The target was the acyl-coenzyme A thioesterase THEM4 from Paenibacillaceae.

Target sequence: MDGLESMLAKGKDTFWGFLGCEFISGDGTEVKIALDAKEHHLNSMGIVHGGVLTSLMDQTMGMVATAAKNIDNVVTTNLNVHFLAPMKEGRLIVTAIVLHEAGRSLTLEARIHDSEGILGCISTGTFRVVSR

Starting antibody Fv, numbered sequentially along each chain: VH: DVQLQESGPSLVKPSQTLSLTCSVTGDFNPNAIYSWIRKFPGNRLEYMGYVLQSGITYYNPSLKSRISITRDTSKNQYYLDLNSVTTEDTATYYCANLELNYWGQGTLVTVSA VL: DIVLTQSPATLSVTPGNSVSLSCRASQSVDNFLHWYQQKSHESPRLLIKFATTLESGIPSRFSGSGSGTDFTLSINSVETEDFGMYFCQQSFRSLYTFGGGTKLEIK

Here is the predicted structure of the unmutated complex.
Amino acid sequence: MDGLESMLAKGKDTFWGFLGCEFISGDGTEVKIALDAKEHHLNSMGIVHGGVLTSLMDQTMGMVATAAKNIDNVVTTNLNVHFLAPMKEGRLIVTAIVLHEAGRSLTLEARIHDSEGILGCISTGTFRVVSR
Amino acid sequence: DVQLQESGPSLVKPSQTLSLTCSVTGDFNPNAIYSWIRKFPGNRLEYMGYVLQSGITYYNPSLKSRISITRDTSKNQYYLDLNSVTTEDTATYYCANLELNYWGQGTLVTVSA
Amino acid sequence: DIVLTQSPATLSVTPGNSVSLSCRASQSVDNFLHWYQQKSHESPRLLIKFATTLESGIPSRFSGSGSGTDFTLSINSVETEDFGMYFCQQSFRSLYTFGGGTKLEIK
């Protein structure tokens, strides 16, 4: 948790704060965050930009990876994102879990639901502890 | 219209592997998540796990040493293997997509000598 | 694991009366709490999602309330088709867990 607590303490002035993320819960196995998606998060079609959704899942995976390793020098090495349904302006709930952990590497999953429980995205990713 | 059907043997001997199939028909997203859930005598429900399109799995930690969940995308089928069963594994087994609220009918598997 | 404790285990009611079923979580699950009905020889049927949202097709006599650790399913003017088992389920953690159930039976 020290790594995750450190990350959150710095978060307001980083991409976390720029997106407008809210922390809900987390530990070394699972992290949940929220975003109240607003007009500036939308694409030209008026749905939440795929880049925003991808960024939310990467952020949440990075948080659970940080908590799982209890260290803040983990980086994304791969993301695979599937967009399943359009997501509208409003509250988005993002959950990431650790699926597998081996040495310096983690395999993770993330999902985004809206406030009605509709699954809009699923992703998998790999993260790796790097040298300081 | 999505339908889920569990199939497999209704009786398994202790120490053997319990093997079940979930067949999914109808409109369906290949990235949809189908889970295995079981209901014991006495009405306790236990979430068992799932497999992603990629083949990556999530398992209930209490089952991790004995469980294998796989899929065949071409047949739209999901498979549960539970190794080294005991009488305590007697239950009704369901496949489900909890995100879309789809449940199979359930299949009772009895583990008995 | 998040333990969900349902009470009472059995609830006997005369049709036409109203009832409330309790689900208590061992730690906060925010609003990630769902209610199911299961009748004999049937699959579970989702009634309420996210503590308070009525699922499409479910009669309005069903309602849910609560957040955090304490949740209630209410049935206003119970009908004969409502008898059966009721379960709560949490999705706050990815290891989903279910309550032990409440049996609703005719008095």

All structures and changes in binding described here were predicted, not measured.

The first round combined heavy-chain Y58F with light-chain Y96F. Tyr58 lay against the target's Ile97 and Leu99, while Tyr96 only grazed its Arg111. Of the two designs, the starting baseline was predicted to be by far the better binder. The variant could not be placed reliably on the target. Each substitution removed only a hydroxyl, and the original contacts did not explain so large an effect.

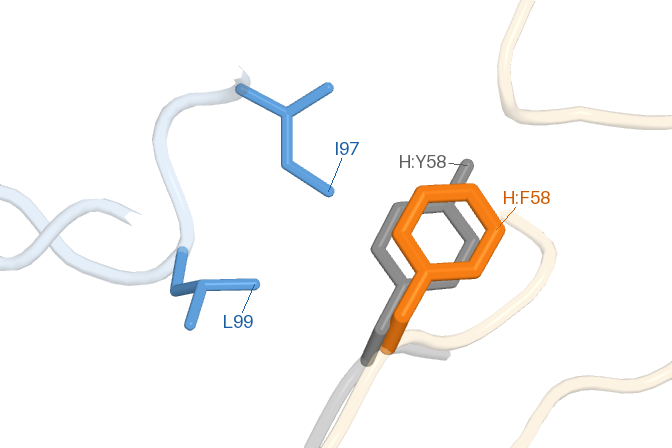
Heavy-chain Y58F near Ile97 and Leu99, with the old side chain gray, the new one orange and target residues blue. Throughout, dashed lines are the polar contacts of just the one model drawn; the text counts only contacts that most of the models share.

Round two paired heavy-chain L52R with light-chain R93K. Leu52 rested against the target's Glu109, and Arg93 formed salt bridges with its Asp27 and Glu30 and a hydrogen bond with Thr29. With these substitutions, the complex was expected to form much less readily. No dependable binding geometry emerged. Lysine keeps the charge but lacks arginine's broad, branched tip, which may have been needed to reach several partners at once.

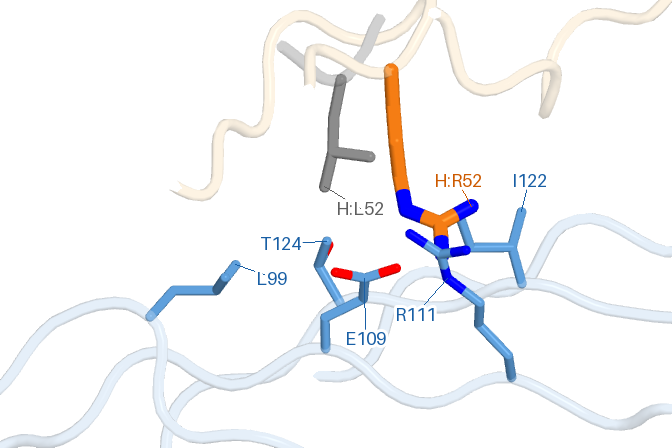
Heavy-chain L52R, overlaid on the baseline pose, near target Leu99, Glu109, Arg111, Ile122 and Thr124.

Round three changed the same residues, the neighbors of target Glu109 and of the acidic Asp27 and Glu30, through heavy-chain L52P and light-chain R93N. The pair sharply decreased predicted affinity and left the binding mode uncertain. Asparagine is short and cannot form salt bridges, while proline may have distorted CDR-H2.

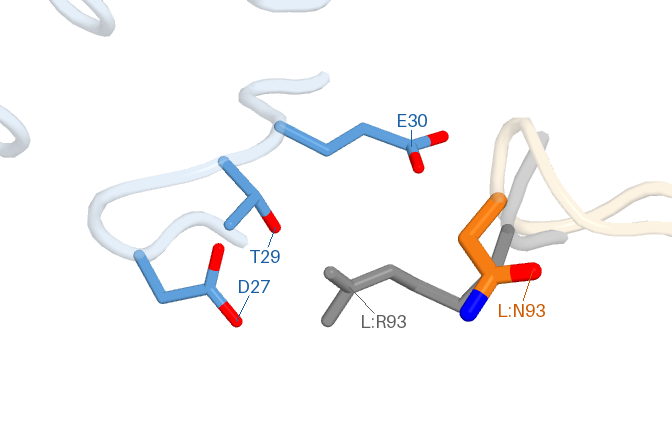
Light-chain R93N, overlaid on the baseline pose, near target Asp27, Thr29 and Glu30.

In round four, heavy-chain I33R replaced a residue touching the target's Ile122, and light-chain S91D one that brushed its Lys32. The baseline was the far stronger binder in the prediction, and the variant had no well-defined placement. Charges are costly to bury without well-aligned partners, and Arg33 may have suited a hydrophobic contact poorly.

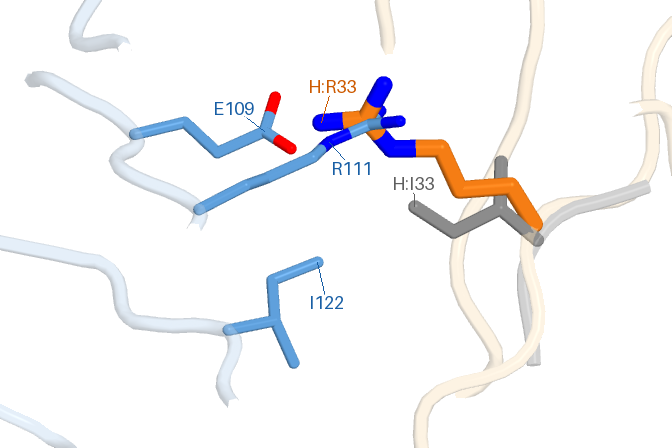
Heavy-chain I33R, overlaid on the baseline pose, near target Glu109, Arg111 and Ile122.

Round five made the light-chain substitutions K49N, F92R and R93K. Lys49 hydrogen-bonded to the backbone of target Glu116, Phe92 lay against Ile24, Ser25 and Lys32, and Arg93 held the acidic pair. The modelled complex formed far less readily, with no trustworthy geometry. Arg92 might have been repelled by Lys32, although either of the other changes could have been responsible.

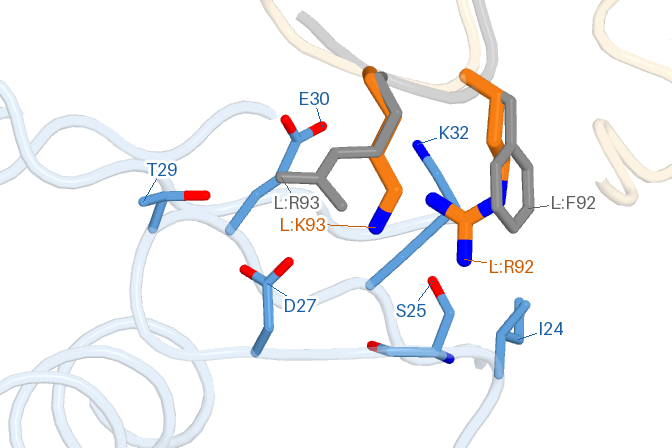
Light-chain F92R and R93K, overlaid on the baseline pose, near target Ile24, Ser25, Asp27, Thr29, Glu30 and Lys32.

Round six joined heavy-chain S54E to light-chain S94T. Ser54 had no lasting contact, whereas Ser94 touched the target's Ile97 and hydrogen-bonded to its Glu30 through both backbone and side chain. These substitutions increased predicted affinity, and the variant became the baseline. Glu54 formed hydrogen bonds with target Asn80 and His82, while Thr94, which retains a hydroxyl, preserved serine's contacts. The longer reach of glutamate was a plausible source of the gain, but neither change was tested alone.

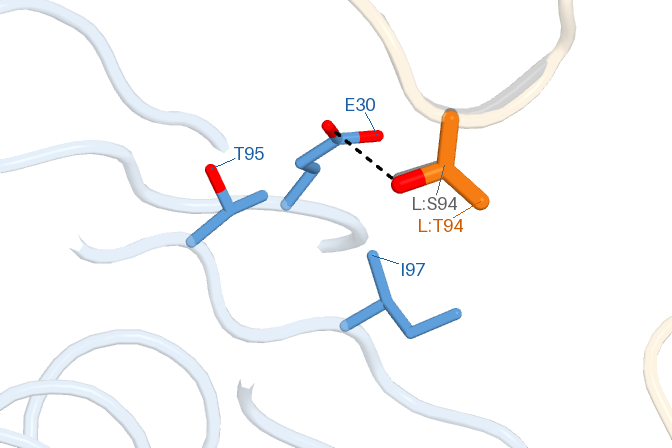
Light-chain S94T near target Glu30, Thr95 and Ile97.

Round seven introduced heavy-chain N31K and Y58T with light-chain T94R. Asn31 hydrogen-bonded to the target's His82 and touched Leu84, Tyr58 lay against Ile97, and Thr94 bonded to Glu30. The baseline was predicted to bind much better, and the variant's position was unresolved. Losing both an aromatic ring and the compact hydroxyl partner of Glu30 may have undermined the contacts around Ile97.

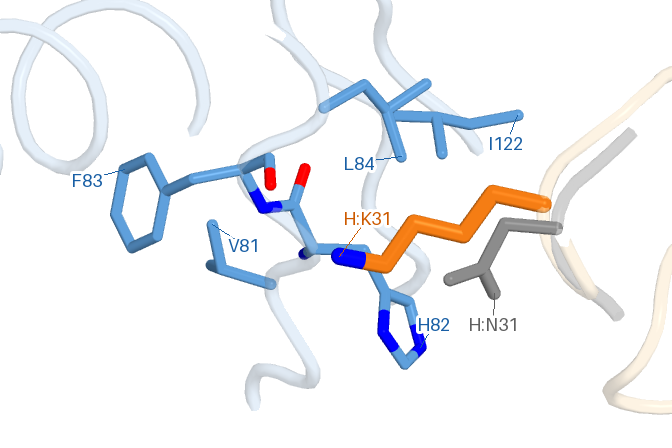
Heavy-chain N31K, overlaid on the baseline pose, near target His82, Phe83, Leu84 and Ile122.

Round eight brought together heavy-chain N31Q and Y58F and light-chain F92Y, at residues that contacted target His82 and Leu84, Ile97, and Ile24, Ser25 and Lys32, respectively. The complex was computed to form much less readily. Phe58 still met Ile97, and Tyr92 gained a hydrogen bond to Ser25 but lost phenylalanine's close packing. Gln31 touched only Leu84, and heavy-chain Tyr50 lost its hydrogen bond to target Arg111. The new bond apparently could not offset these losses.

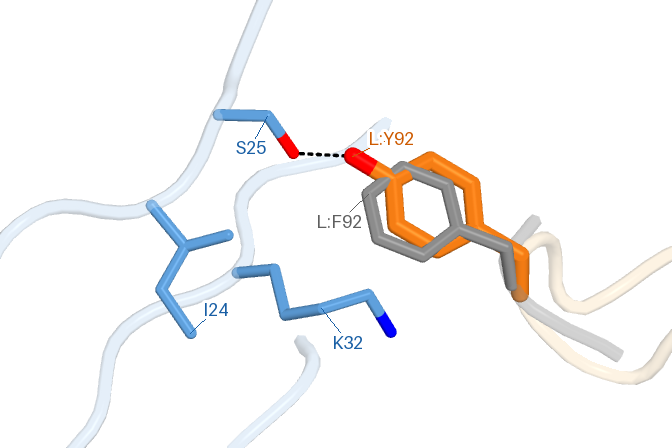
Light-chain F92Y near target Ile24, Ser25 and Lys32.

Round nine comprised heavy-chain N31G and L52Q and light-chain F92N. It replaced the asparagine bonded to target His82, the leucine against Glu109, and the phenylalanine against Ile24, Ser25 and Lys32. The changes raised predicted affinity, and all were carried into a new baseline. Asn92 hydrogen-bonded to Ser25, while Gly31 and Gln52 made only glancing contacts.

Nearby in the heavy chain, Ile33 moved from target Ile122 to Leu119, Tyr50 shifted its packing from Glu109 to Arg111, and Glu54 settled against His82 while releasing Asn80. Removing bulk may have allowed a better overall fit, though the contacts did not clearly explain the gain. Evidently neither the side chain of Asn31 nor the ring of Phe92 was indispensable.

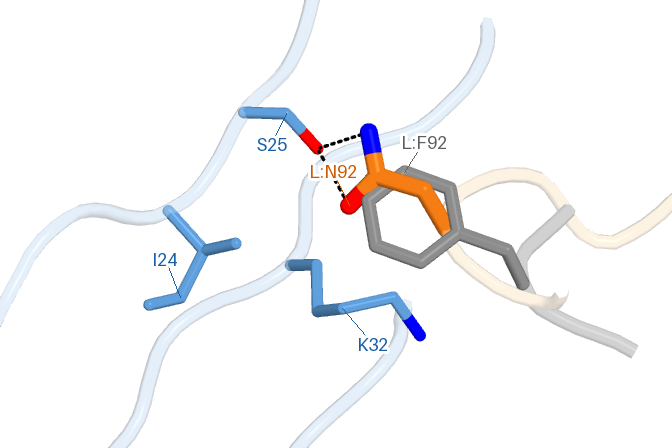
Light-chain F92N near target Ile24, Ser25 and Lys32.

Round ten combined heavy-chain L100F with light-chain D30E and R93E. Leu100 nestled against target Gly117 and Ile118, Asp30 touched Ile24 near the like-charged Glu22, and Arg93 still bridged Asp27 and Glu30. The baseline was by far the better predicted binder, and no reliable complex emerged for the variant. Glu93 would have faced two acids, probably turning attraction into repulsion.

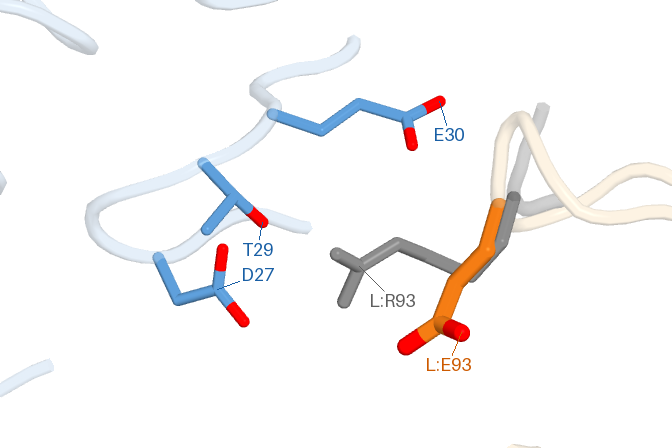
Light-chain R93E, overlaid on the baseline pose, near target Asp27, Thr29 and Glu30.

Round eleven made heavy-chain I56F and L100E and light-chain N92H. Ile56 touched target Leu99 and Glu109, Leu100 touched Gly117 and Ile118, and Asn92 bonded to Ser25. The complex was expected to form far less readily. His92 kept the Ser25 bond, and Phe56 reached Leu99, Thr107 and Thr124, but Glu100 found no stable partner. Heavy-chain Glu99 gained a salt bridge to Arg111 while leaving Gly117. The lost hydrophobic contact at position 100 may have outweighed the additions.

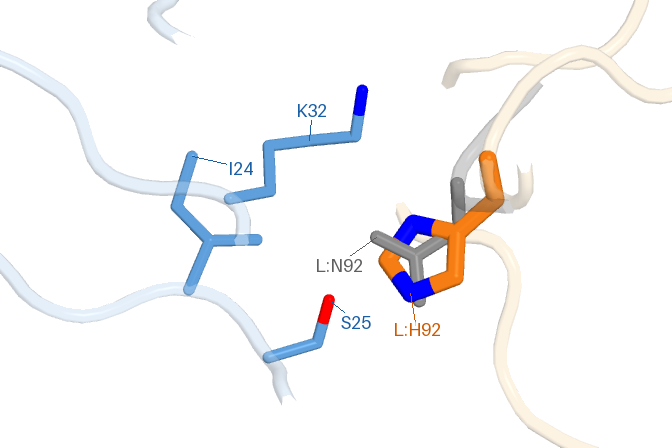
Light-chain N92H near target Ile24, Ser25 and Lys32.

Round twelve paired heavy-chain L100F, at the contact with target Gly117 and Ile118, with light-chain R93K, facing Asp27 and Glu30. Together they greatly decreased computed affinity and left the placement in doubt. Both preserved chemical class but altered shape, suggesting that at least one of these sites demanded a close fit.

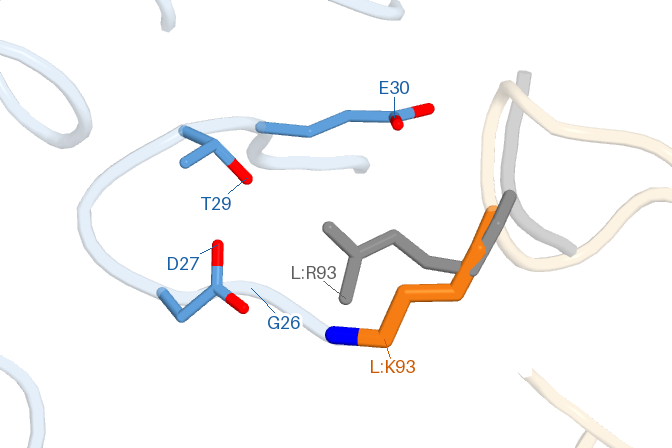
Light-chain R93K, overlaid on the baseline pose, near target Gly26, Asp27, Thr29 and Glu30.

In round thirteen, heavy-chain G31R and light-chain S91P replaced small residues that skimmed the target, the former at Leu84 and Leu119 and the latter at Lys32. The prediction strongly favored the baseline as the better binder. Arg31 lay against Leu84, and Pro91 still only brushed Lys32. Heavy-chain Glu99 again bridged to Arg111, but Leu100 came away from Gly117 and Ile118. As in round eleven, losing that contact may have cost more than the salt bridge supplied.

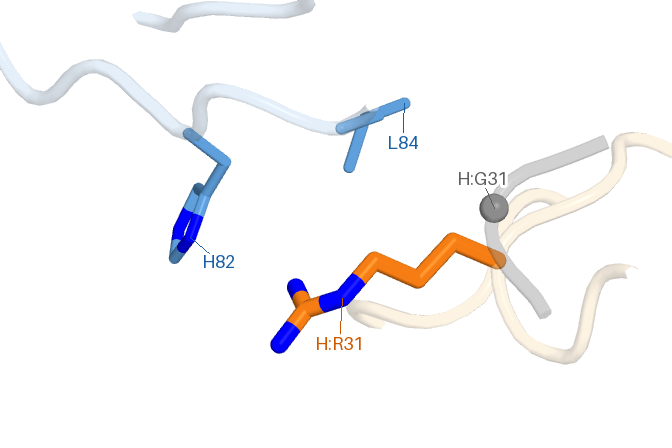
Heavy-chain G31R near target His82 and Leu84.

Round fourteen combined heavy-chain I56R with light-chain R93K. Ile56 lay against target Leu99 and Glu109, and Arg93 engaged Asp27, Thr29 and Glu30. The complex was predicted to form much less readily and had no settled arrangement. Arginine at 56 may have fitted poorly beside Leu99, but the accompanying lysine prevented a clean interpretation.

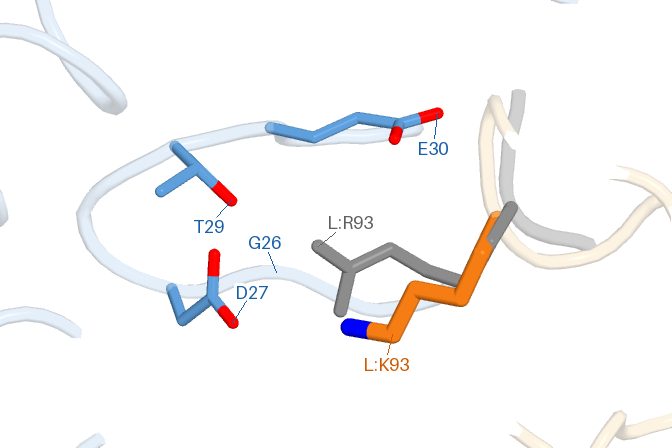
Light-chain R93K, superimposed on the baseline pose, beside target Gly26, Asp27, Thr29 and Glu30.

Round fifteen introduced light-chain D30S, at the residue beside target Glu22 and Ile24, and light-chain R93A, at the partner of Asp27 and Glu30. The substitutions markedly lowered predicted affinity, and the variant could not be positioned with confidence. Any relief of repulsion from Glu22 was probably small beside the loss of arginine's salt bridges.

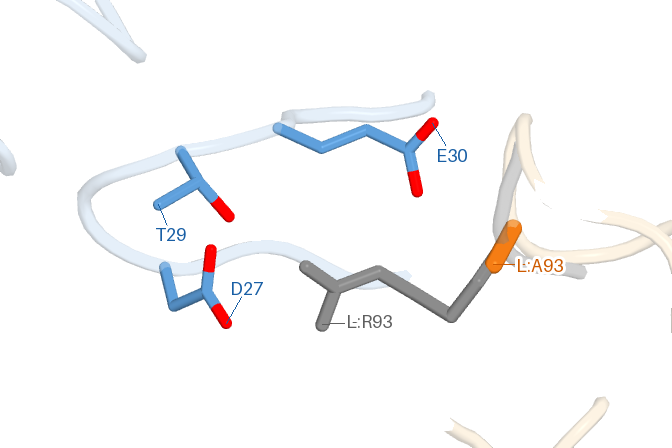
Light-chain R93A near target Asp27, Thr29 and Glu30.

Round sixteen joined heavy-chain Y50F to light-chain D30E and R93K. Tyr50 hydrogen-bonded to target Glu109 and Arg111, Asp30 lay near Glu22, and Arg93 held the acidic pair. The baseline was expected to be much the better binder, and the variant's geometry was unreliable. Phenylalanine lacks the hydroxyl for those hydrogen bonds, which may have compounded the change at 93.

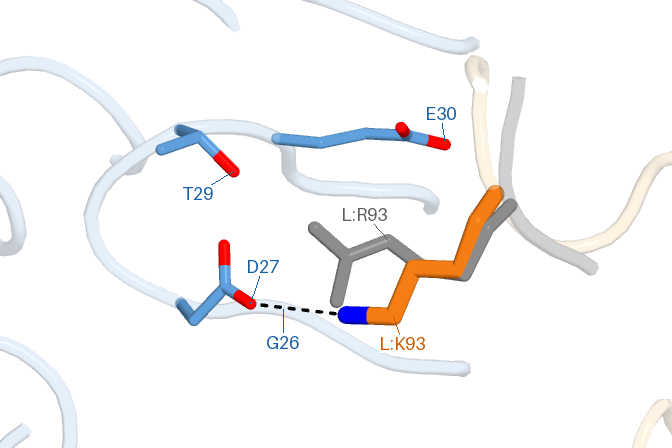
Light-chain R93K among target Gly26, Asp27, Thr29 and Glu30.

The best design was therefore that of round nine, carrying heavy-chain N31G, L52Q and S54E and light-chain F92N and S94T. It was predicted to bind far better than the starting antibody, with a confidently modelled interface.

Final sequence: VH: DVQLQESGPSLVKPSQTLSLTCSVTGDFNPGAIYSWIRKFPGNRLEYMGYVQQEGITYYNPSLKSRISITRDTSKNQYYLDLNSVTTEDTATYYCANLELNYWGQGTLVTVSA VL: DIVLTQSPATLSVTPGNSVSLSCRASQSVDNFLHWYQQKSHESPRLLIKFATTLESGIPSRFSGSGSGTDFTLSINSVETEDFGMYFCQQSNRTLYTFGGGTKLEIK

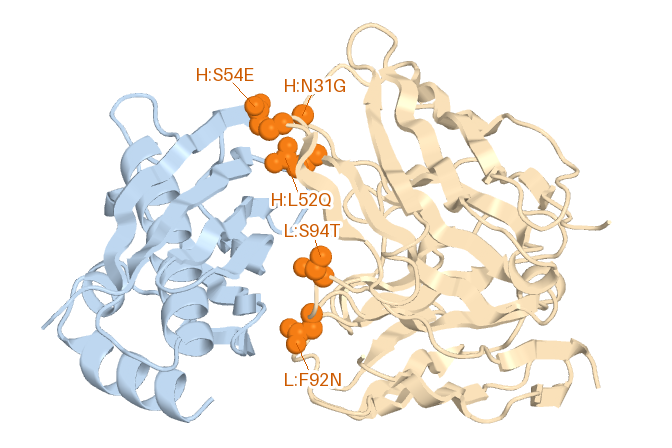
The final complex, with the target pale blue, the binder pale orange and side chains that differ from the start as orange spheres.

Against this target, the predictions favored arginine at light-chain 93, facing Asp27, Thr29 and Glu30. Every variant that replaced it, even with lysine, fared far worse, although each also carried other changes. Beside it, they favored threonine at 94 to bond with Glu30 and asparagine at 92 to bond with Ser25. Light-chain Phe32 and Phe50 supplied aromatic cover for target Ile93, and Lys49 a positive charge for Glu116.

In the heavy chain, the favored design had a tyrosine hydroxyl at 50 for Glu109 and Arg111, glutamate at 54 against His82, glycine at 31 and glutamine at 52. Aliphatic side chains at 33, 56 and 100 met target Leu119, Leu99 and Ile118, respectively. The predictions disfavored combinations that put charges at those hydrophobic contacts, lengthened residue 31 or removed the hydroxyl of Tyr50 or Tyr58. A new hydrogen bond or salt bridge did not rescue variants that lost their fit elsewhere.